Side-chain preferences of a minibinder against a DUF4325 protein

The starting design is a helical minibinder of 89 residues that rests its second and third helices against the target, a DUF4325 domain-containing protein from Coriobacteriia. All structures and binding outcomes here are computed predictions, untested by experiment.

Target sequence: MIVKMNGFGHSLVSRAAGRVAYNRIVSLPTWGTEKTVFDFSGVGSITNSFADEVFGRMAFEMGMEAMRKKTSFKGINPFMARIVRTTIDARADQSEFLKTTV

Starting design: MSPHTRRIKTGIKRKLIKFALDFLPKVKKLVRTPADMEELESMEILFNAIKKLVDKGEGDLDDFINDLLFGIALAKELEAYLKAKNAAQ

A model of the two together, with the target as the first chain:
């Protein structure tokens, strides 16, 4: 399954917009049953807040192992890729922390 | 959040936006390849998109401050990278 991120805008910038995007993605019929490719063609920017609410949340909810197996990225430049990766890594660390304290 | 804390964060936000938008032209002078220009342009789009939401009064102050700080850190890393790359040529 390919998700075209430019369908959410040229500039992916607010946490509120990220929540809408997350809910739409995880409501797709093939979500969780197929590998998902996030296509960033046509996307000019992404903020940490948007990336955290979408991709950070995915990593927190499904865990890093499932995230790596079930998702991939294309059409993303190094600047935006760095932002997305940072949110994923931070949320994976947060999930592991909660496991060790409960 | 207290009114005093909100005024401080609003002041910080304005300074960070100004710094970011003033900094990028300096980095642009170092760019020599289309790939590095694309990365810089993505940073320009980011800062301008944040500024637009700030000007409308939309969104969360803490999110904008964190987004700006992170974007500025990446812009400084790009500057250092380009200086090293240009010096190696």
């Amino acid at each position: 399954m390919i998700v075209k991120m430019n369908g959410f805008g040229h500039s992916l910038v607010s946490r509120a917009a990220g929540r809408v995007a997350y809910n739409r993605i995880v409501s797709l019929p093939t979500w969780g049953t197929e590998k998902t490719v996030f296509d960033f063609s046509g996307v000019g920017s992404i903020t940490n807040s948007f990336a955290d609410e979408v991709f950070g949340r995915m990593a927190f909810e499904m865990g890093m192992e499932a995230m790596r197996k079930k998702t991939s990225f294309k059409g993303i430049n190094p600047f935006m890729a760095r932002i997305v990766r940072t949110t994923i890594d931070a949320r994976a660390d947060q999930s592991e922390f909660l496991k060790t304290t409960v | 959040m207290s009114p005093h804390t909100r005024r401080i964060k609003t002041g910080i936000k304005r300074k960070l936006i100004k710094f970011a938008l003033d900094f990028l032209p300096k980095v642009k002078k170092l760019v020599r390849t289309p790939a590095d220009m694309e990365e810089l342009e993505s940073m320009e789009i980011l800062f301008n998109a944040i500024k637009k939401l700030v000007d409308k009064g939309e969104g969360d102050l803490d999110d904008f401050i964190n987004d700006l700080l992170f974007g500025i850190a990446l812009a400084k890393e790009l500057e250092a990278y380009l200086k090293a790359k240009n010096a190696a040529q």

The binder's second helix runs along target loops carrying His10, Val13, Gly44, Ser45 and Thr47, and gathers around the target's helical Phe79. The third helix meets the target at Arg15, Thr47 and Ser49, and along the stretch from Phe79 to Thr86.

The first variant changes glutamate 39 to glutamine in the second helix, where the glutamate lies against the target's Phe79. Against the running best, so far the starting design, it likely wins on predicted binding and is carried forward. Gln39 keeps that contact and also reaches the target's Pro78. A neutral amide is probably easier to accommodate than a charge beside these nonpolar rings.

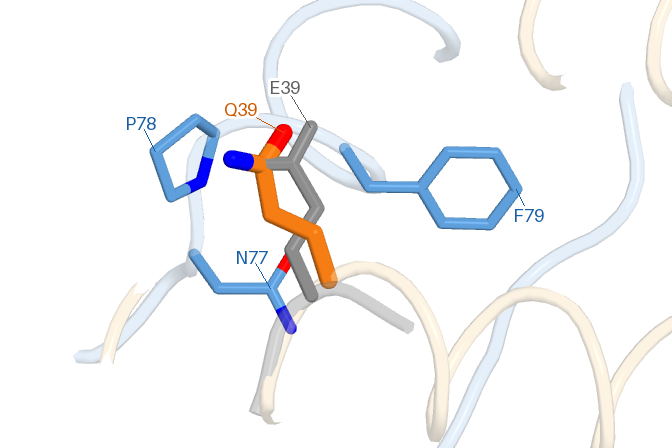
Glutamate 39 (gray) to glutamine (orange), with target residues Asn77, Pro78 and Phe79 in blue. Dashes in these pictures mark polar contacts in a single prediction; some don't hold up in repeat predictions, and the text doesn't count them.

The next variant changes aspartate 63 to leucine and glutamate 77 to lysine. These third-helix acids form salt bridges with the target's Arg15 and Arg82, respectively, and Asp63 also touches its Ser49. In this model, the pair appears to leave the binder far worse at binding, and it is set aside. Leu63 only grazes its former partners, while Lys77 puts a positive charge near the target's Arg82. The binder's Gln39 and Leu74 also lose contact with the target's Pro78 and Ile83, respectively. Lost charge complementarity is the likely cause, though the share of each change is unknown.

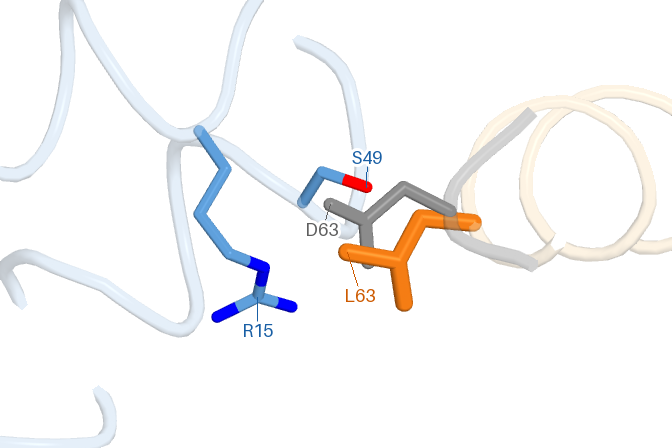
Aspartate 63 to leucine, with target residues Arg15 and Ser49.

Serine 42 to isoleucine comes together with aspartate 67 to serine. On the second helix, Ser42 hydrogen-bonds to the target's Asn77 and Gly44 backbone and touches its Phe79. On the third, Asp67 lies against the target's Thr47 and Ser49, hydrogen-bonding to Ser49 and to the backbone there and at Asn48. With both changes in place, the binder is predicted to bind far more loosely, so neither is kept. It has no reliable placement on the target, plausibly because isoleucine lacks a hydroxyl and serine lacks the reach and charge of aspartate.

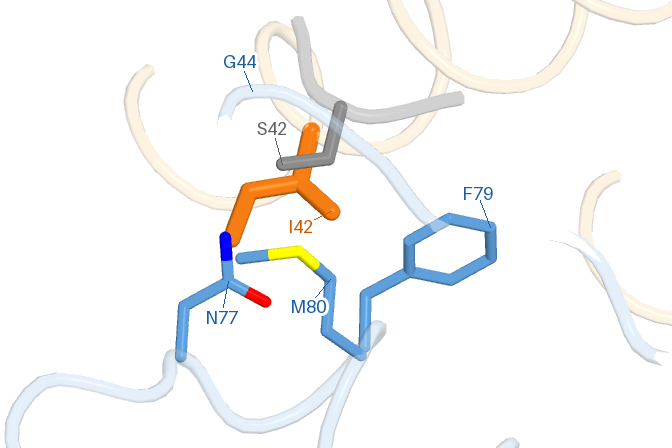
Serine 42 to isoleucine, laid onto the earlier design's pose, with target residues Gly44, Asn77, Phe79 and Met80.

Leucine 46 to isoleucine alters a second-helix residue that touches the target's Thr47 and Phe79. Predicted binding after this change is greatly reduced, and leucine stays. The new side chain still meets the target's Phe79 but trades its Thr47 for its Ser45 and Ile46. Since the two amino acids are isomers, shape is the probable explanation: branching next to the backbone seems to fit this site poorly.

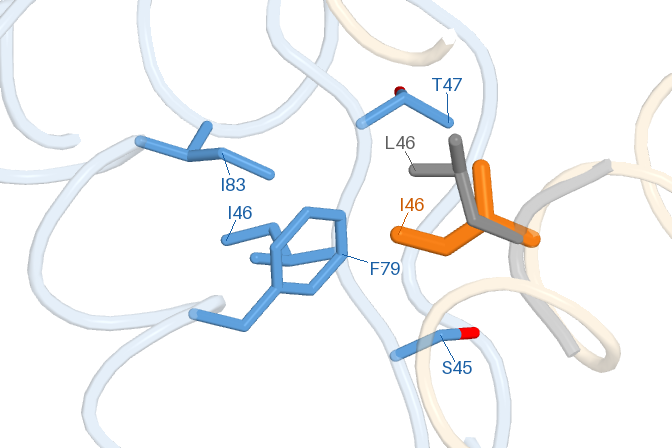
Binder leucine 46 to isoleucine, with target residues Ser45, Ile46, Thr47, Phe79 and Ile83.

Aspartate 63 to threonine and aspartate 67 to lysine replace the binder's acids facing the target's Arg15 and its Thr47 to Ser49 segment. What the pair does is sharply reduce predicted binding, and both aspartates are retained. The variant cannot be positioned with confidence. Threonine cannot form the salt bridge, and lysine cannot accept hydrogen bonds as a carboxylate does, so either could contribute.

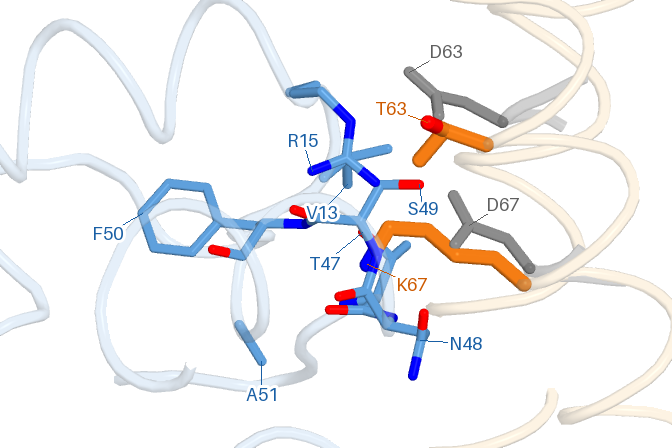
Aspartate 63 to threonine and aspartate 67 to lysine, laid onto the earlier design's pose, with target residues including Arg15, Thr47, Asn48 and Ser49.

Another variant changes aspartate 67 to tyrosine and glutamate 77 to glutamine, residues that respectively hydrogen-bond around the target's Ser49 and pair with its Arg82. The calculation suggests much poorer binding, and the running best stands. No dependable binding geometry emerges. A bulky ring probably cannot reproduce the aspartate's close polar fit, while glutamine gives up the charge attraction to arginine.

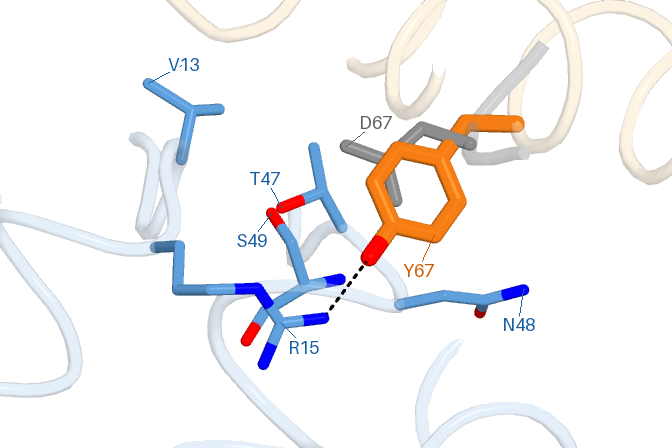
Aspartate 67 to tyrosine, with target residues Val13, Arg15, Thr47, Asn48 and Ser49.

Leucine 69 to lysine and phenylalanine 70 to tyrosine alter neighbors on the third helix. Leu69 has no persistent target contact, whereas Phe70 rests on the target's Ile83 and Thr86. Against the running best, this variant likely wins on modelled binding, and both changes are kept. Lys69 likewise finds no steady partner, and Tyr70 touches only the target's Thr86. These contacts do not explain the gain, and neither change can be credited alone.

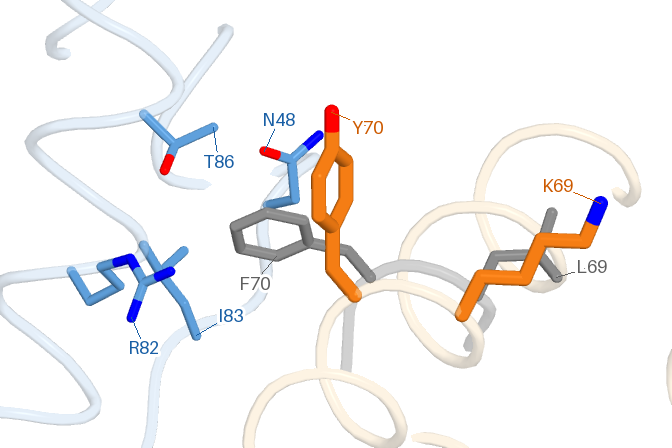
Leucine 69 to lysine and phenylalanine 70 to tyrosine, with target residues Asn48, Arg82, Ile83 and Thr86.

Leucine 53 to arginine, where the second helix touches the target's Val13, is paired with aspartate 67 to histidine, at the hydrogen bonds to its Asn48 and Ser49. In this model, the changes appear to leave the binder much worse at binding, and they are dropped. Its position on the target becomes uncertain. Arginine may suit the nonpolar valine poorly, and histidine is probably a weak substitute for a compact, negatively charged acceptor.

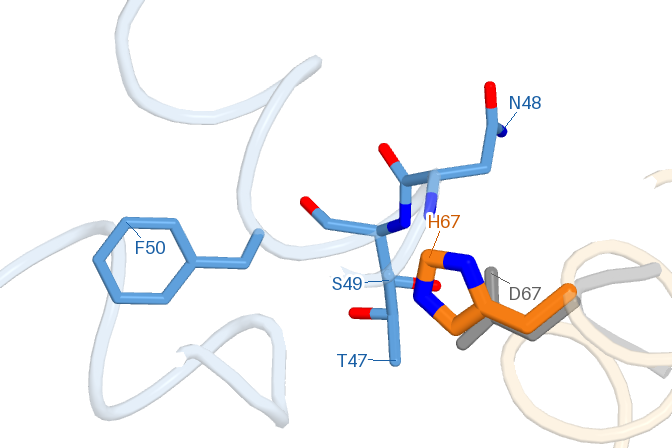
Aspartate 67 to histidine, laid onto the earlier design's pose, with target residues Thr47, Asn48, Ser49 and Phe50.

Isoleucine 45 to methionine accompanies aspartate 67 to leucine. The binder's Ile45 lies against the target's loop residues His10, Gly44 and Ser45, and its Asp67 against the target's Thr47 to Ser49 segment. Once these changes are made, the binder is expected to hold the target far more loosely, and they are not retained. No trustworthy arrangement is obtained. Leucine resembles aspartate in shape but offers no side-chain hydrogen bonds, which points to a need for polar chemistry here, although methionine may share the blame.

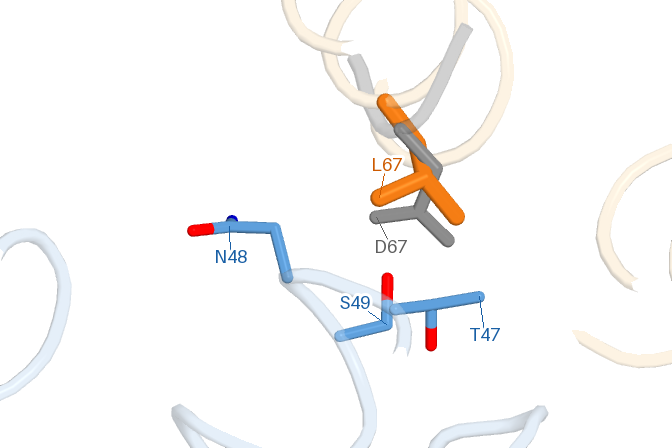
Aspartate 67 to leucine, laid onto the earlier design's pose, with target residues Thr47, Asn48 and Ser49.

The next variant changes glutamine 39 to valine and tyrosine 70 to isoleucine. The glutamine touches the target's Pro78 and Phe79, and the tyrosine its Thr86. Predicted binding afterward is improved, tentatively, and both changes join the running best. Val39 rests on the target's Pro78, Ile70 meets its Asn48, and the binder's Ser42 gains a backbone hydrogen bond to the target's Ser45. The smaller nonpolar side chains may let the helices settle more favorably, but their effects cannot be separated.

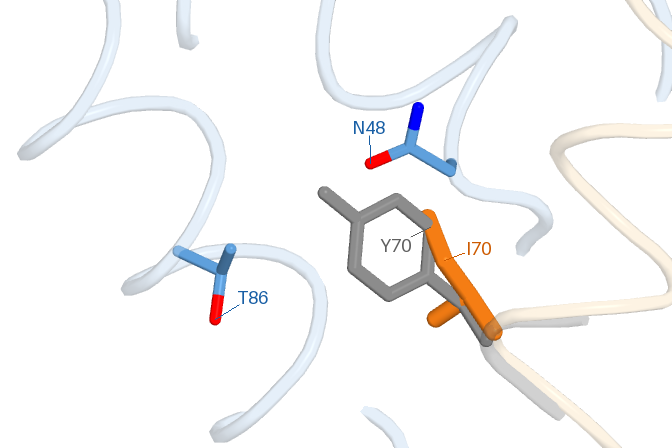
Tyrosine 70 to isoleucine, with target residues Asn48 and Thr86.

Valine 39 to asparagine then alters the binder's contact with the target's Pro78. Its effect is to reduce computed binding greatly, so valine stays. Asn39 touches the target's Pro78 and Phe79, and the binder's Leu53 gains contact with the target's Ser14, so the contacts alone do not explain the loss. Since glutamine improved on glutamate, polarity is unlikely to be the whole reason; asparagine's shorter reach and low helix propensity may matter.

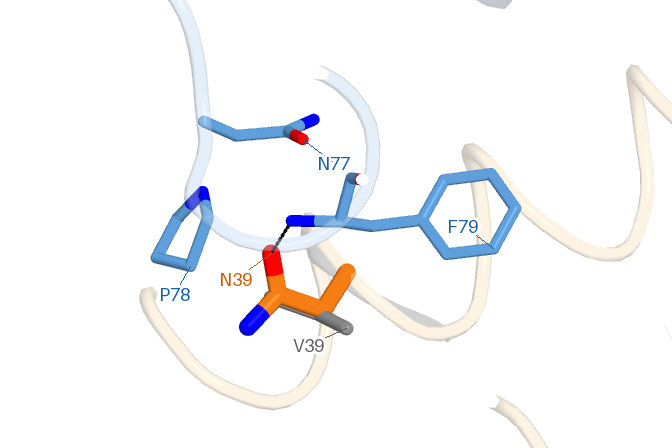
Valine 39 to asparagine, with target residues Asn77, Pro78 and Phe79.

Methionine 43 to tryptophan changes another second-helix residue lying against the target's Phe79. The prediction suggests far poorer binding, and methionine is retained. Trp43 touches the same phenylalanine, so no lost partner accounts for the result. A large, rigid indole may be harder to fit there than a flexible methionine.

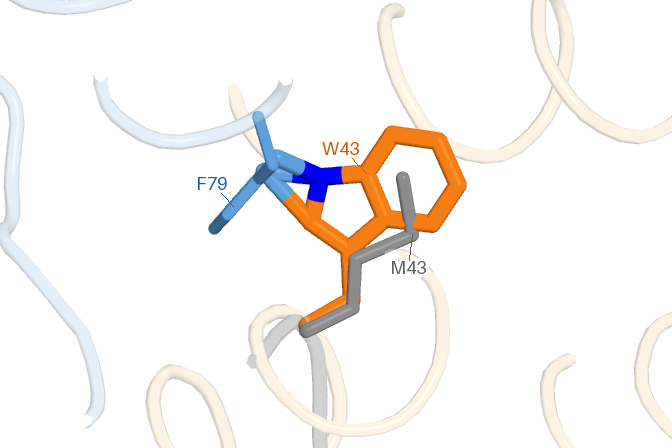
Methionine 43 to tryptophan, with target residue Phe79.

Lysine 13 to alanine lies in the binder's first helix, where the lysine makes no lasting contact with the target. Against the running best, it likely wins on predicted binding and is carried forward. Ala13 has no steady partner either, so contacts offer no explanation. An indirect effect, through helix stability or reduced positive charge, is possible.

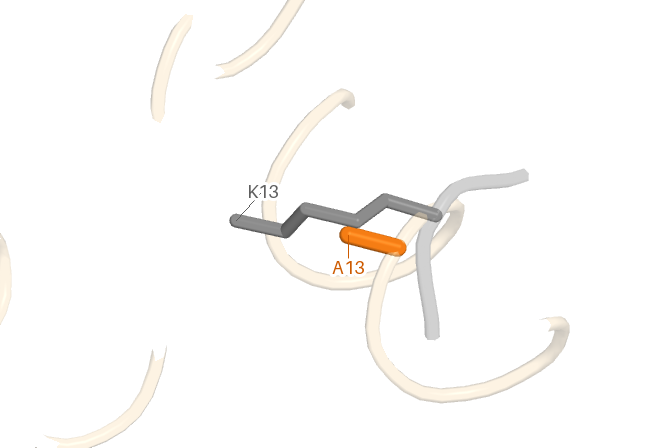
Lysine 13 to alanine, with no target residue near enough to be drawn.

Methionine 43 to valine is combined with leucine 46 to methionine. Both original residues touch the target's Phe79, and the leucine also meets its Thr47. In this model, the pair appears to leave binding about the same, and the running best is unchanged. The replacements keep those partners, although the binder's Glu38 loses a contact with the target's Asn77. Methionine, like leucine, is unbranched next to the backbone, which may be why it is tolerated at 46 where isoleucine is not, though the two changes could also offset each other.

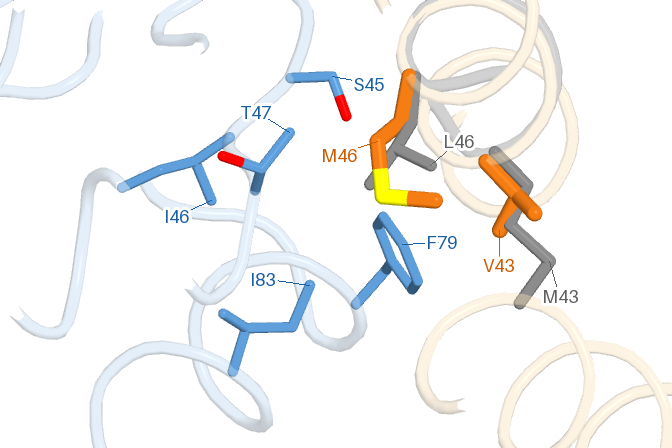
Methionine 43 to valine and leucine 46 to methionine, with target residues Ser45, Ile46, Thr47, Phe79 and Ile83.

Alanine 49 to glutamate lengthens a second-helix residue that only brushes the target's Ser11 and Val13. With this change, the binder is predicted to bind about as before, and alanine stays. Glu49 makes fuller contact with both residues, but the binder's Glu38 and Ile45 lose the target's Asn77 and His10, respectively. The gains and losses may roughly cancel.

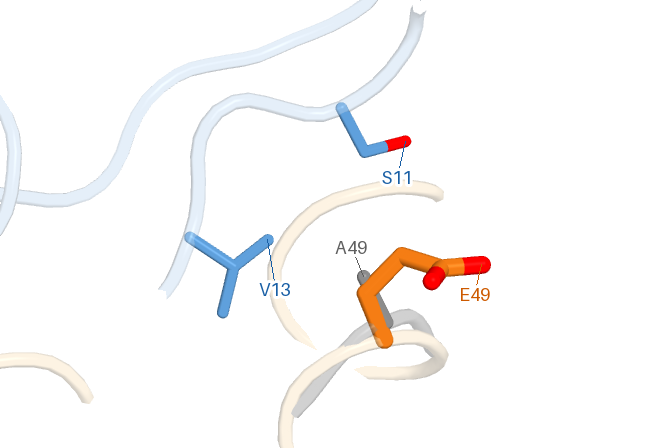
Alanine 49 to glutamate, with target residues Ser11 and Val13.

Isoleucine 45 to threonine is paired with isoleucine 70 to tyrosine. The first isoleucine touches the target's His10, Gly44 and Ser45, and the second its Asn48. Computed binding after these changes is reduced, tentatively, and neither is kept. Thr45 no longer reaches the target's His10, while Tyr70 meets its Ile83 and Thr86 and hydrogen-bonds to the latter. The binder's Ser42 also loses its hydrogen bonds to the target's Ser45, and its Leu74 loses the target's Ile83. These losses seem to outweigh the new bond.

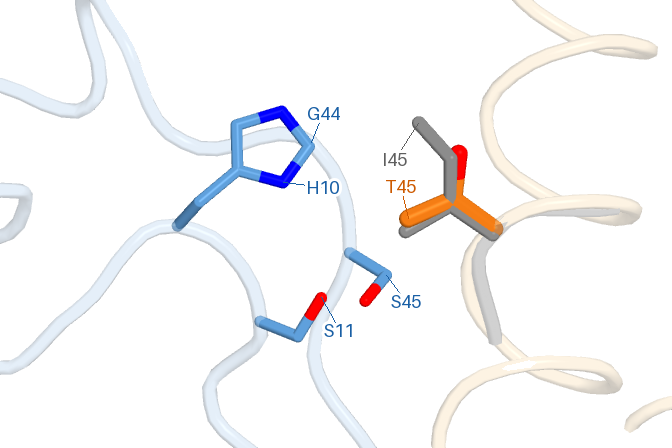
Isoleucine 45 to threonine, with target residues His10, Ser11, Gly44 and Ser45.

The best design overall is the lysine 13 to alanine variant, which also carries Val39, Lys69 and Ile70. It is predicted to bind far better than the start, with a confidently modelled interface.

Final design: MSPHTRRIKTGIARKLIKFALDFLPKVKKLVRTPADMEVLESMEILFNAIKKLVDKGEGDLDDFINDLKIGIALAKELEAYLKAKNAAQ

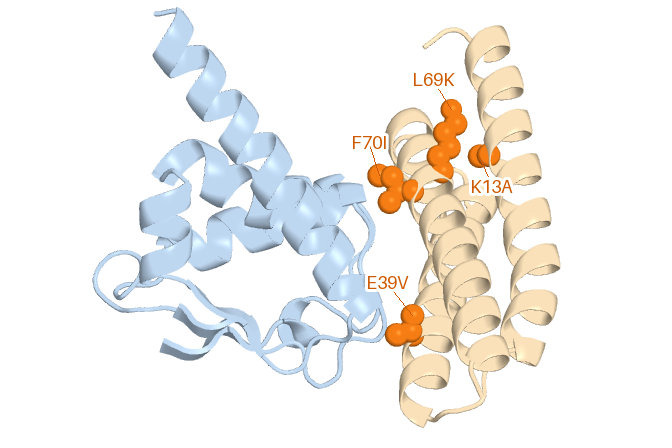
The final complex, with the target pale blue, the binder pale orange and side chains that differ from the start as orange spheres.

The predictions favor a binder that combines well-placed acids with moderately sized nonpolar side chains. On the third helix, Asp67 hydrogen-bonds to the target's Ser49, while Asp63 and Glu77 pair with the target's Arg15 and Arg82. Every variant replacing any of these acids fares far worse, although none is replaced alone. On the same helix, Ile70 meets the target's Asn48, and Leu74, which is never varied, covers the target's Phe79, Arg82 and Ile83.

On the second helix, the favored arrangement has Ser42 hydrogen-bonding to the target's Gly44, Ser45 and Asn77, with the binder's Ile45, Ile50 and Leu53 providing nonpolar contact along the target loops. Around the target's Pro78 and Phe79, the predictions favor valine at binder position 39, methionine at 43 and leucine at 46, with valine 43 and methionine 46 together an approximately equal alternative. They argue against asparagine at 39, tryptophan at 43 and isoleucine at 46, and against giving up the third helix's interface acids.